The target was SdhE, a bacterial FAD assembly factor that helps attach the flavin cofactor to succinate dehydrogenase. Its site spanned helices and loops, with aromatic, polar and acidic side chains lying close together.

Target sequence: MRRYILGAHANIEKDRGLDDRRKRLLYRANHCGMKENDVLLGRFAHARLPELSEGEVDLFENIMNHSDNDLYNWLTGREPTPDFVDSPVLRQIKEFNEKS

The starting design was a 93-residue helical minibinder: SERALIKRLEKIFNMAEQEPIAVGRVLLKIVLDLYRALKGRKNIDEVGEEAERKLKRTREEEPMSKEERKLYEKIAKMIREVAKDIKKYFRSQ

Computed backbone of the complex, before any changes:
Amino acid sequence: MRRYILGAHANIEKDRGLDDRRKRLLYRANHCGMKENDVLLGRFAHARLPELSEGEVDLFENIMNHSDNDLYNWLTGREPTPDFVDSPVLRQIKEFNEKS
Amino acid sequence: SERALIKRLEKIFNMAEQEPIAVGRVLLKIVLDLYRALKGRKNIDEVGEEAERKLKRTREEEPMSKEERKLYEKIAKMIREVAKDIKKYFRSQ
């Protein structure tokens, strides 16, 4: 017997545009190894992840693969970001946090 | 030249992003530490020794498909070559 509640829950998740991949990335961004990174990445993910293109989601996922210390140092300006690490999404994250 | 070495590090960086996440994270850290060594922020001999330990451990312990392992071996070779050339770069300074 199918339960109506289960079906409604699945439809709500699909209607919000958060597929399983984006839900996992949102969870990861809010559960970094550092409280500061939860703020820097998590707030951006909540605001922008549903709107990012698939290419931008790819870039965001690659950013999330760096160590917590490297991300913190780059996002706060404590270390210059190497040119080959930089990307449009990394710049968006920096800009997002500068406006807060 | 420093610029040429940075370009090789960038190539390795982009290749490492194609590996499974656990392998990729190790390779990315190695590349970044080599970049820091090239910039004078870390000791190249220490970075090189740590890179070799990480490469051996990852090869032995991380599951990889046949294709992923083939790419891994290519990346590892490139890492060893660029580390050697960074050492040469500092000897020529």
């Amino acid at each position: 017997m199918r339960r109506y509640i289960l079906g409604a829950h699945a439809n709500i998740e699909k209607d919000r545009g958060l597929d399983d991949r984006r839900k996992r990335l949102l969870y990861r961004a809010n559960h970094c190894g550092m409280k500061e990174n939860d703020v820097l990445l998590g707030r951006f993910a909540h605001a922008r992840l549903p709107e990012l293109s698939e290419g931008e989601v790819d870039l965001f996922e690659n950013i999330m693969n760096h160590s917590d210390n490297d991300l913190y140092n780059w996002l706060t300006g404590r270390e210059p970001t190497p040119d080959f690490v930089d990307s449009p999404v990394l710049r968006q994250i920096k800009e997002f946090n500068e406006k807060s | 030249s420093e610029r040429a070495l940075i370009k090789r590090l960038e190539k390795i960086f982009n290749m490492a992003e194609q590996e499974p996440i656990a392998v990729g994270r190790v390779l990315l850290k190695i590349v970044l530490d080599l970049y820091r060594a090239l910039k004078g922020r870390k000791n190249i001999d220490e970075v090189g020794e740590e890179a070799e330990r990480k490469l051996k451990r990852t090869r032995e312990e991380e599951p990889m498909s046949k294709e992923e392992r083939k790419l891994y071996e290519k990346i590892a070779k490139m890492i060893r070559e660029v580390a050697k050339d960074i050492k040469k770069y500092f000897r020529s300074q």

Every gain, loss and tie described here, like every structure, was computed rather than measured. Each mutant carried one replacement in the binder and was compared with the template, meaning the best design up to that point.

## Mutant 1: R36F

R36, on the binder's second helix, formed salt bridges with the target's D70 and E79. With phenylalanine in its place, the mutant scored far below the template. No reliable binding pose emerged, probably because a neutral ring could not pair with the two carboxylates.

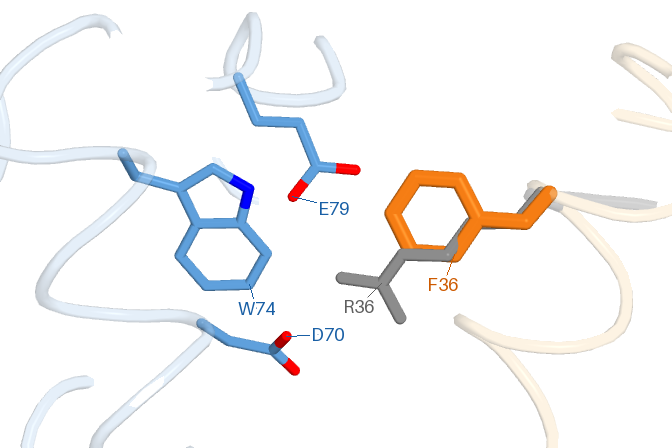
R36F is overlaid on the template's pose, with the old side chain gray, the new one orange, and target residues D70, W74 and E79 blue. These views use one predicted model apiece and draw its polar contacts as dashes; some don't hold up in repeat predictions, and the text doesn't count them.

## Mutant 2: Y35I

Isoleucine replaced the neighbouring Y35, which rested against the target's P82 and F84. The result was a large predicted loss. The binder could not be placed with confidence, suggesting that a short, branched side chain was a poor substitute for a broad ring against proline and phenylalanine.

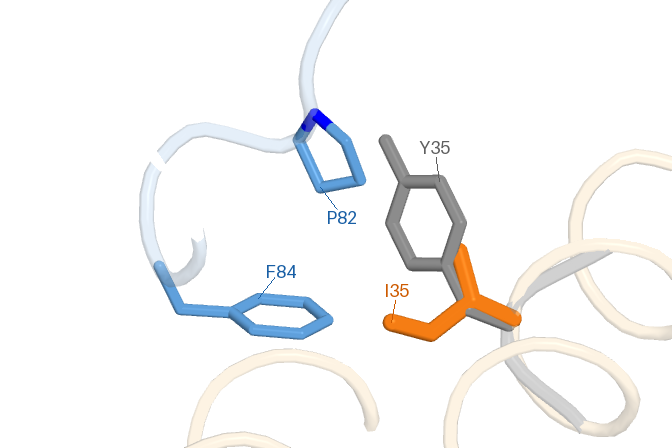
Y35I is superimposed on the template's pose beside target residues P82 and F84.

## Mutant 3: L32R

L32, also on helix 2, lay against the target's W74 and F84. Arginine here was predicted to weaken binding greatly. The model found no convincing complex, plausibly because burying a charge among aromatic side chains is costly.

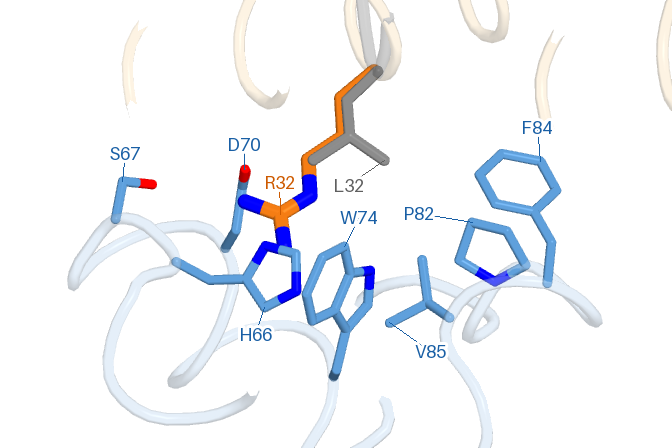
L32R is laid onto the template's pose among target residues including D70, W74 and F84.

## Mutant 4: R36H

Histidine took the place of R36, the partner of the target's D70 and E79. This mutant was far inferior by the score, and its pose was uncertain. Being shorter than arginine and mostly uncharged at neutral pH, histidine probably could not sustain the salt bridges.

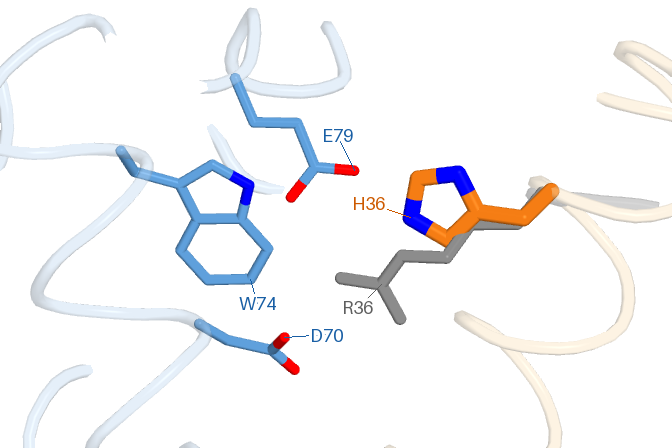
R36H is shown on the template's pose with target residues D70, W74 and E79.

## Mutant 5: R25V

R25 on helix 2 touched the target's N65 and sat near the like charge of its R28. Replacement with valine left the score about the same. Valine only grazed N65, so relief from repulsion may have offset lost packing, or neither mattered much. The template kept R25.

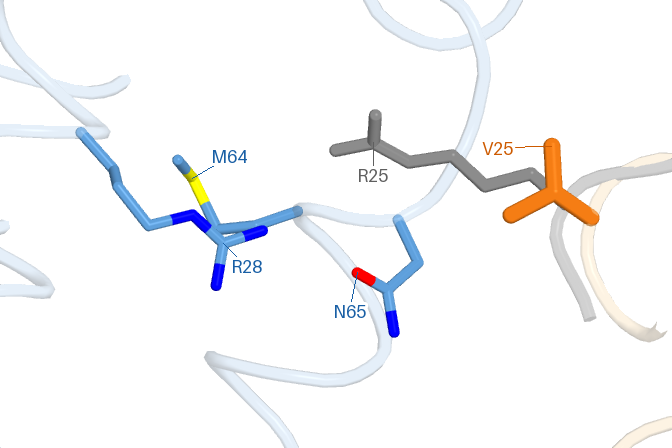
R25V appears with target residues R28, M64 and N65.

## Mutant 6: F13L

On helix 1, F13 nestled against the target's H66, F84 and V85. Changing it to leucine brought a predicted loss. No dependable pose was obtained, and a likely explanation was that leucine, though hydrophobic, could not cover the surface the ring had.

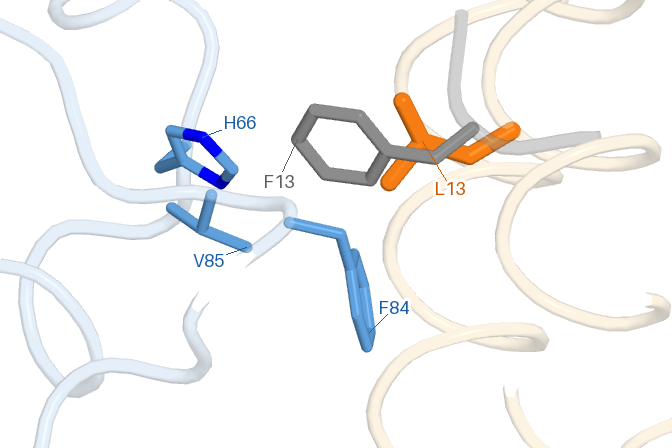
F13L is shown against target residues H66, F84 and V85.

## Mutant 7: E10F

E10, a turn earlier on helix 1, leaned on the target's F84 and was replaced with phenylalanine. The mutant scored below the template. The new ring also touched F84, so the contacts did not explain the decline.

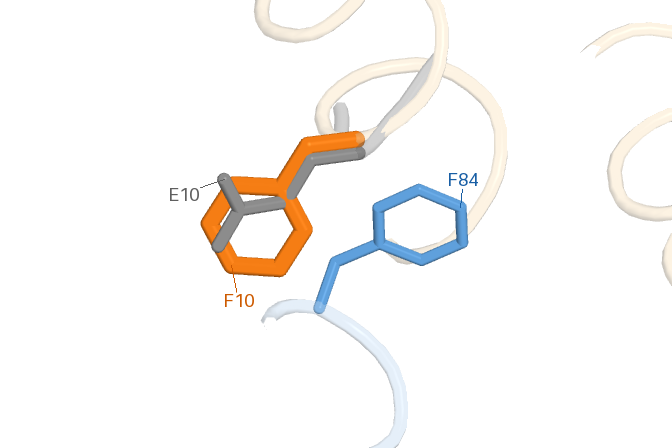
E10F is drawn beside target residue F84.

## Mutant 8: F13Y

Tyrosine replaced F13, adding a hydroxyl to the ring that met the target's H66, F84 and V85. This was predicted to strengthen binding. Y13 retained all three contacts and formed a hydrogen bond to H66, which probably accounted for the gain, even though the binder's I21 lost touch with the target's N65. This mutant became the template.

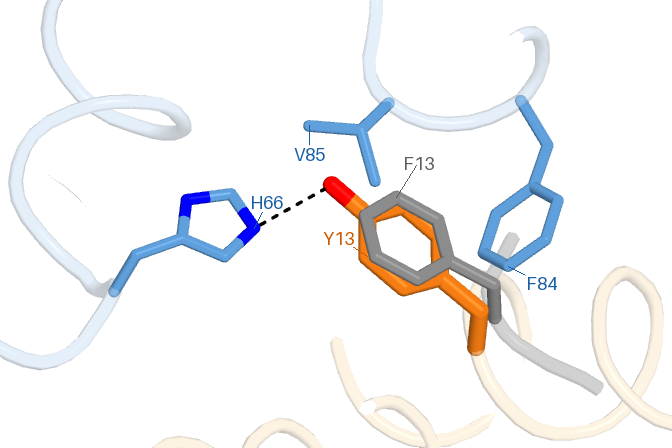
F13Y appears with target residues H66, F84 and V85.

## Mutant 9: M78E

M78, on the binder's fourth helix, had no consistent contact with the target. Glutamate there scored about level with the template. It made no lasting contact either, as expected of a position outside the interface, and was not retained.

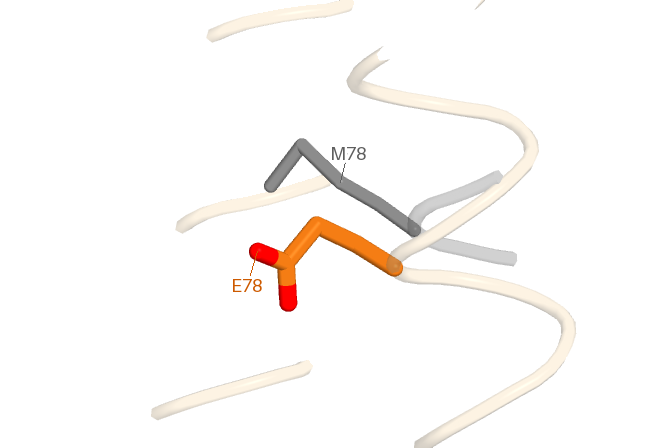
M78E is shown with no target residue near enough to draw.

## Mutant 10: L32V

The smaller valine replaced L32, which contacted the target's W74 and F84. The mutant was superior by the score and became the template. V32 touched only W74, but three contacts appeared elsewhere: the binder's L9, I21 and L28 met the target's F84, N65 and H66, respectively. In this background, a shorter side chain may have let the helices settle differently against the site.

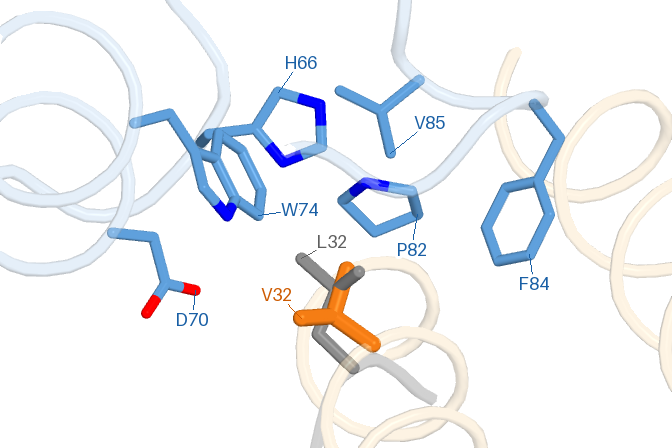
L32V is surrounded by target residues including H66, W74 and F84.

## Mutant 11: E17F

E17 on helix 1 only brushed the target's N62. Exchanging it for phenylalanine produced a predicted gain. F17 lay against N62, and its broad ring probably extended the interface, since even a polar residue offers surface for packing. The replacement joined F13Y and L32V in the template.

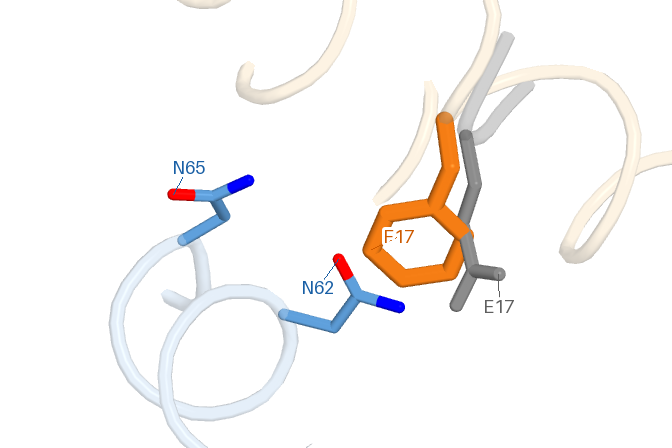
E17F is shown near target residues N62 and N65.

## Mutant 12: V32I

V32, in contact with the target's W74, was enlarged to isoleucine. Predicted binding was essentially unchanged. I32 reached both W74 and F84 on the target, but the extra contact apparently added little, and valine stayed.

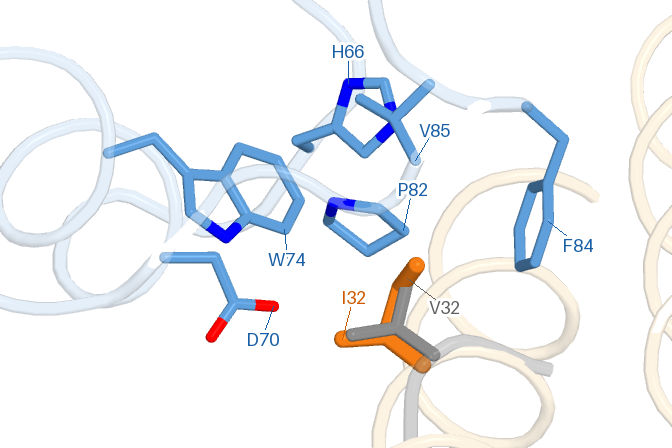
V32I appears among target residues including W74, P82 and F84.

## Mutant 13: V32L

The original leucine was restored in place of V32, which rested on the target's W74. The mutant scored about the same as the template, which kept valine. Leucine regained the target's F84 while the binder's L9 and V31 lost it, suggesting an even trade. Valine's earlier advantage thus did not recur with F17 present, and the contacts left the reason unclear.

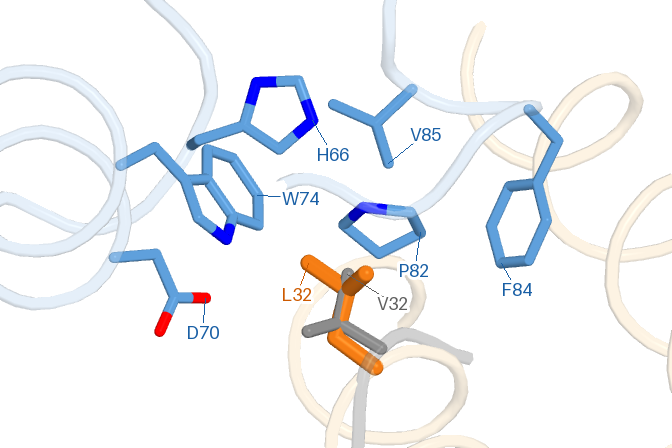
V32L is drawn with target residues including W74, F84 and V85.

## Mutant 14: R36D

Aspartate reversed the charge of R36, which bridged to the target's D70 and E79. The replacement was predicted to weaken binding. D36 sat close to both carboxylates, presumably turning attraction into repulsion. The drop was smaller than with phenylalanine or histidine, but the template had changed, so this did not show that aspartate was better tolerated.

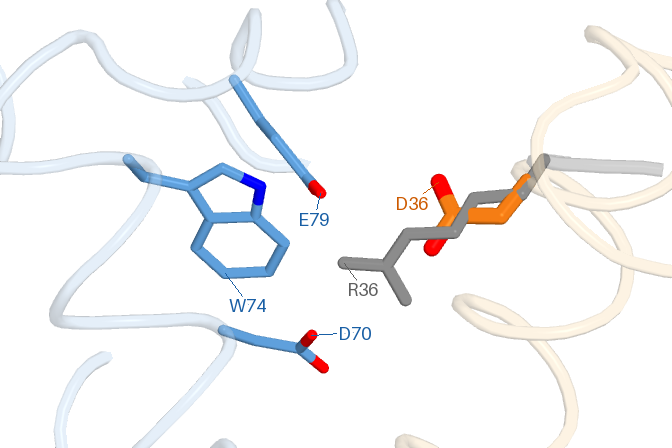
R36D is shown with target residues D70, W74 and E79.

## Mutant 15: Y13I

Y13 hydrogen-bonded to the target's H66 and packed against H66, F84 and V85. With isoleucine there, the mutant was inferior by the score. Only the F84 contact survived. Together with the leucine result, this suggested that the position needed an aromatic ring to span the patch.

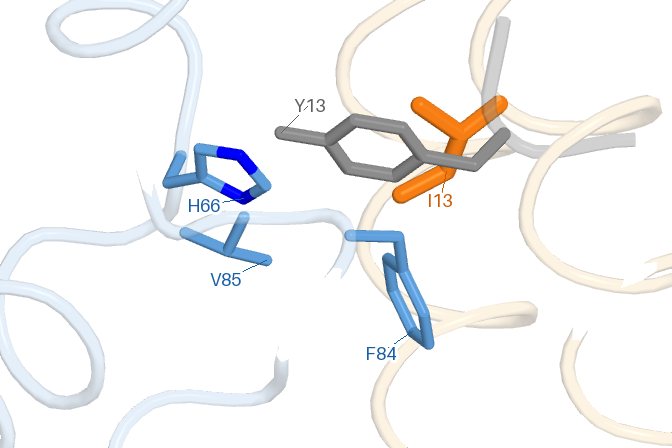
Y13I appears beside target residues H66, F84 and V85.

## Mutant 16: R25Q

Glutamine replaced R25, which touched the target's N65 and lay near its R28. There was no clear predicted gain or loss, and arginine stayed. Q25 kept the N65 contact without the like-charge pairing, so, as with valine, removing that repulsion seemed to offer little.

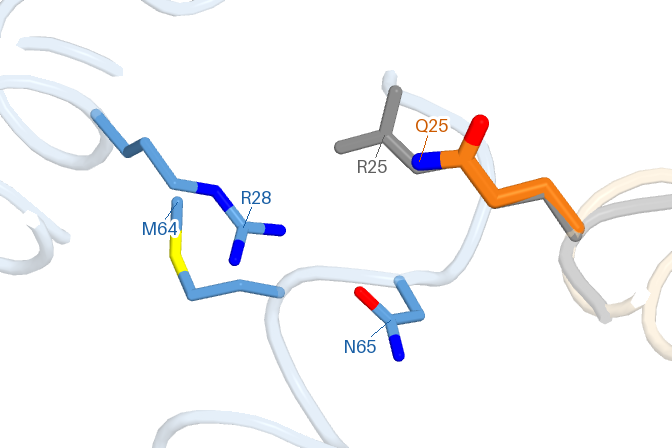
R25Q is shown with target residues R28, M64 and N65.

## The final design

The best design overall carried F13Y, E17F and L32V. It scored far above the start, and its interface was modelled with confidence.

Final sequence: SERALIKRLEKIYNMAFQEPIAVGRVLLKIVVDLYRALKGRKNIDEVGEEAERKLKRTREEEPMSKEERKLYEKIAKMIREVAKDIKKYFRSQ

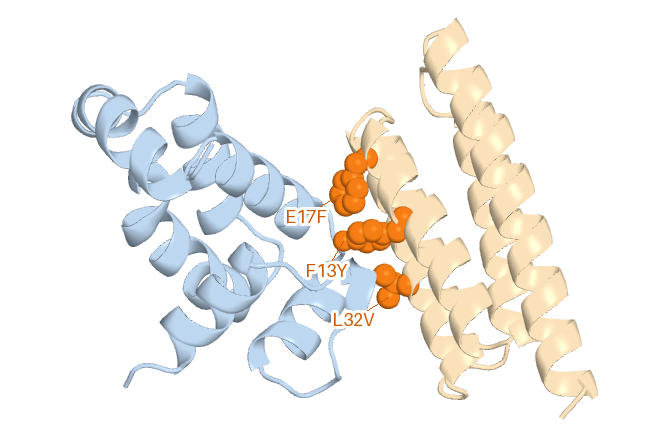
The whole final complex is shown with the target pale blue, the binder pale orange, and the side chains that differ from the start as orange spheres.

## What the predictions favored

On the binder's first helix, the predictions favored an aromatic residue at position 13, best of all a tyrosine that could both cover the target's H66, F84 and V85 and hydrogen-bond to H66. They also preferred phenylalanine to glutamate at 17, against the target's N62. On the second helix they favored an aliphatic residue at 32 against the target's W74, with valine, isoleucine and leucine comparable in the final background. Tyrosine suited position 35, over the target's P82 and F84, and arginine suited 36, opposite its D70 and E79.

The target's F84 was the hub of the modelled packing, also touched by the binder's I6, L9, E10 and V31. The binder's K29 added a salt bridge to the target's D70, though it was never varied. Binder positions 25 and 78 tolerated the replacements tried.

The predictions argued against losing the positive charge at 36, placing arginine at 32, or trading the rings at 13 and 35 for aliphatic side chains. Nor did they favor added rings everywhere: phenylalanine brought a predicted gain at 17 but a predicted loss at 10.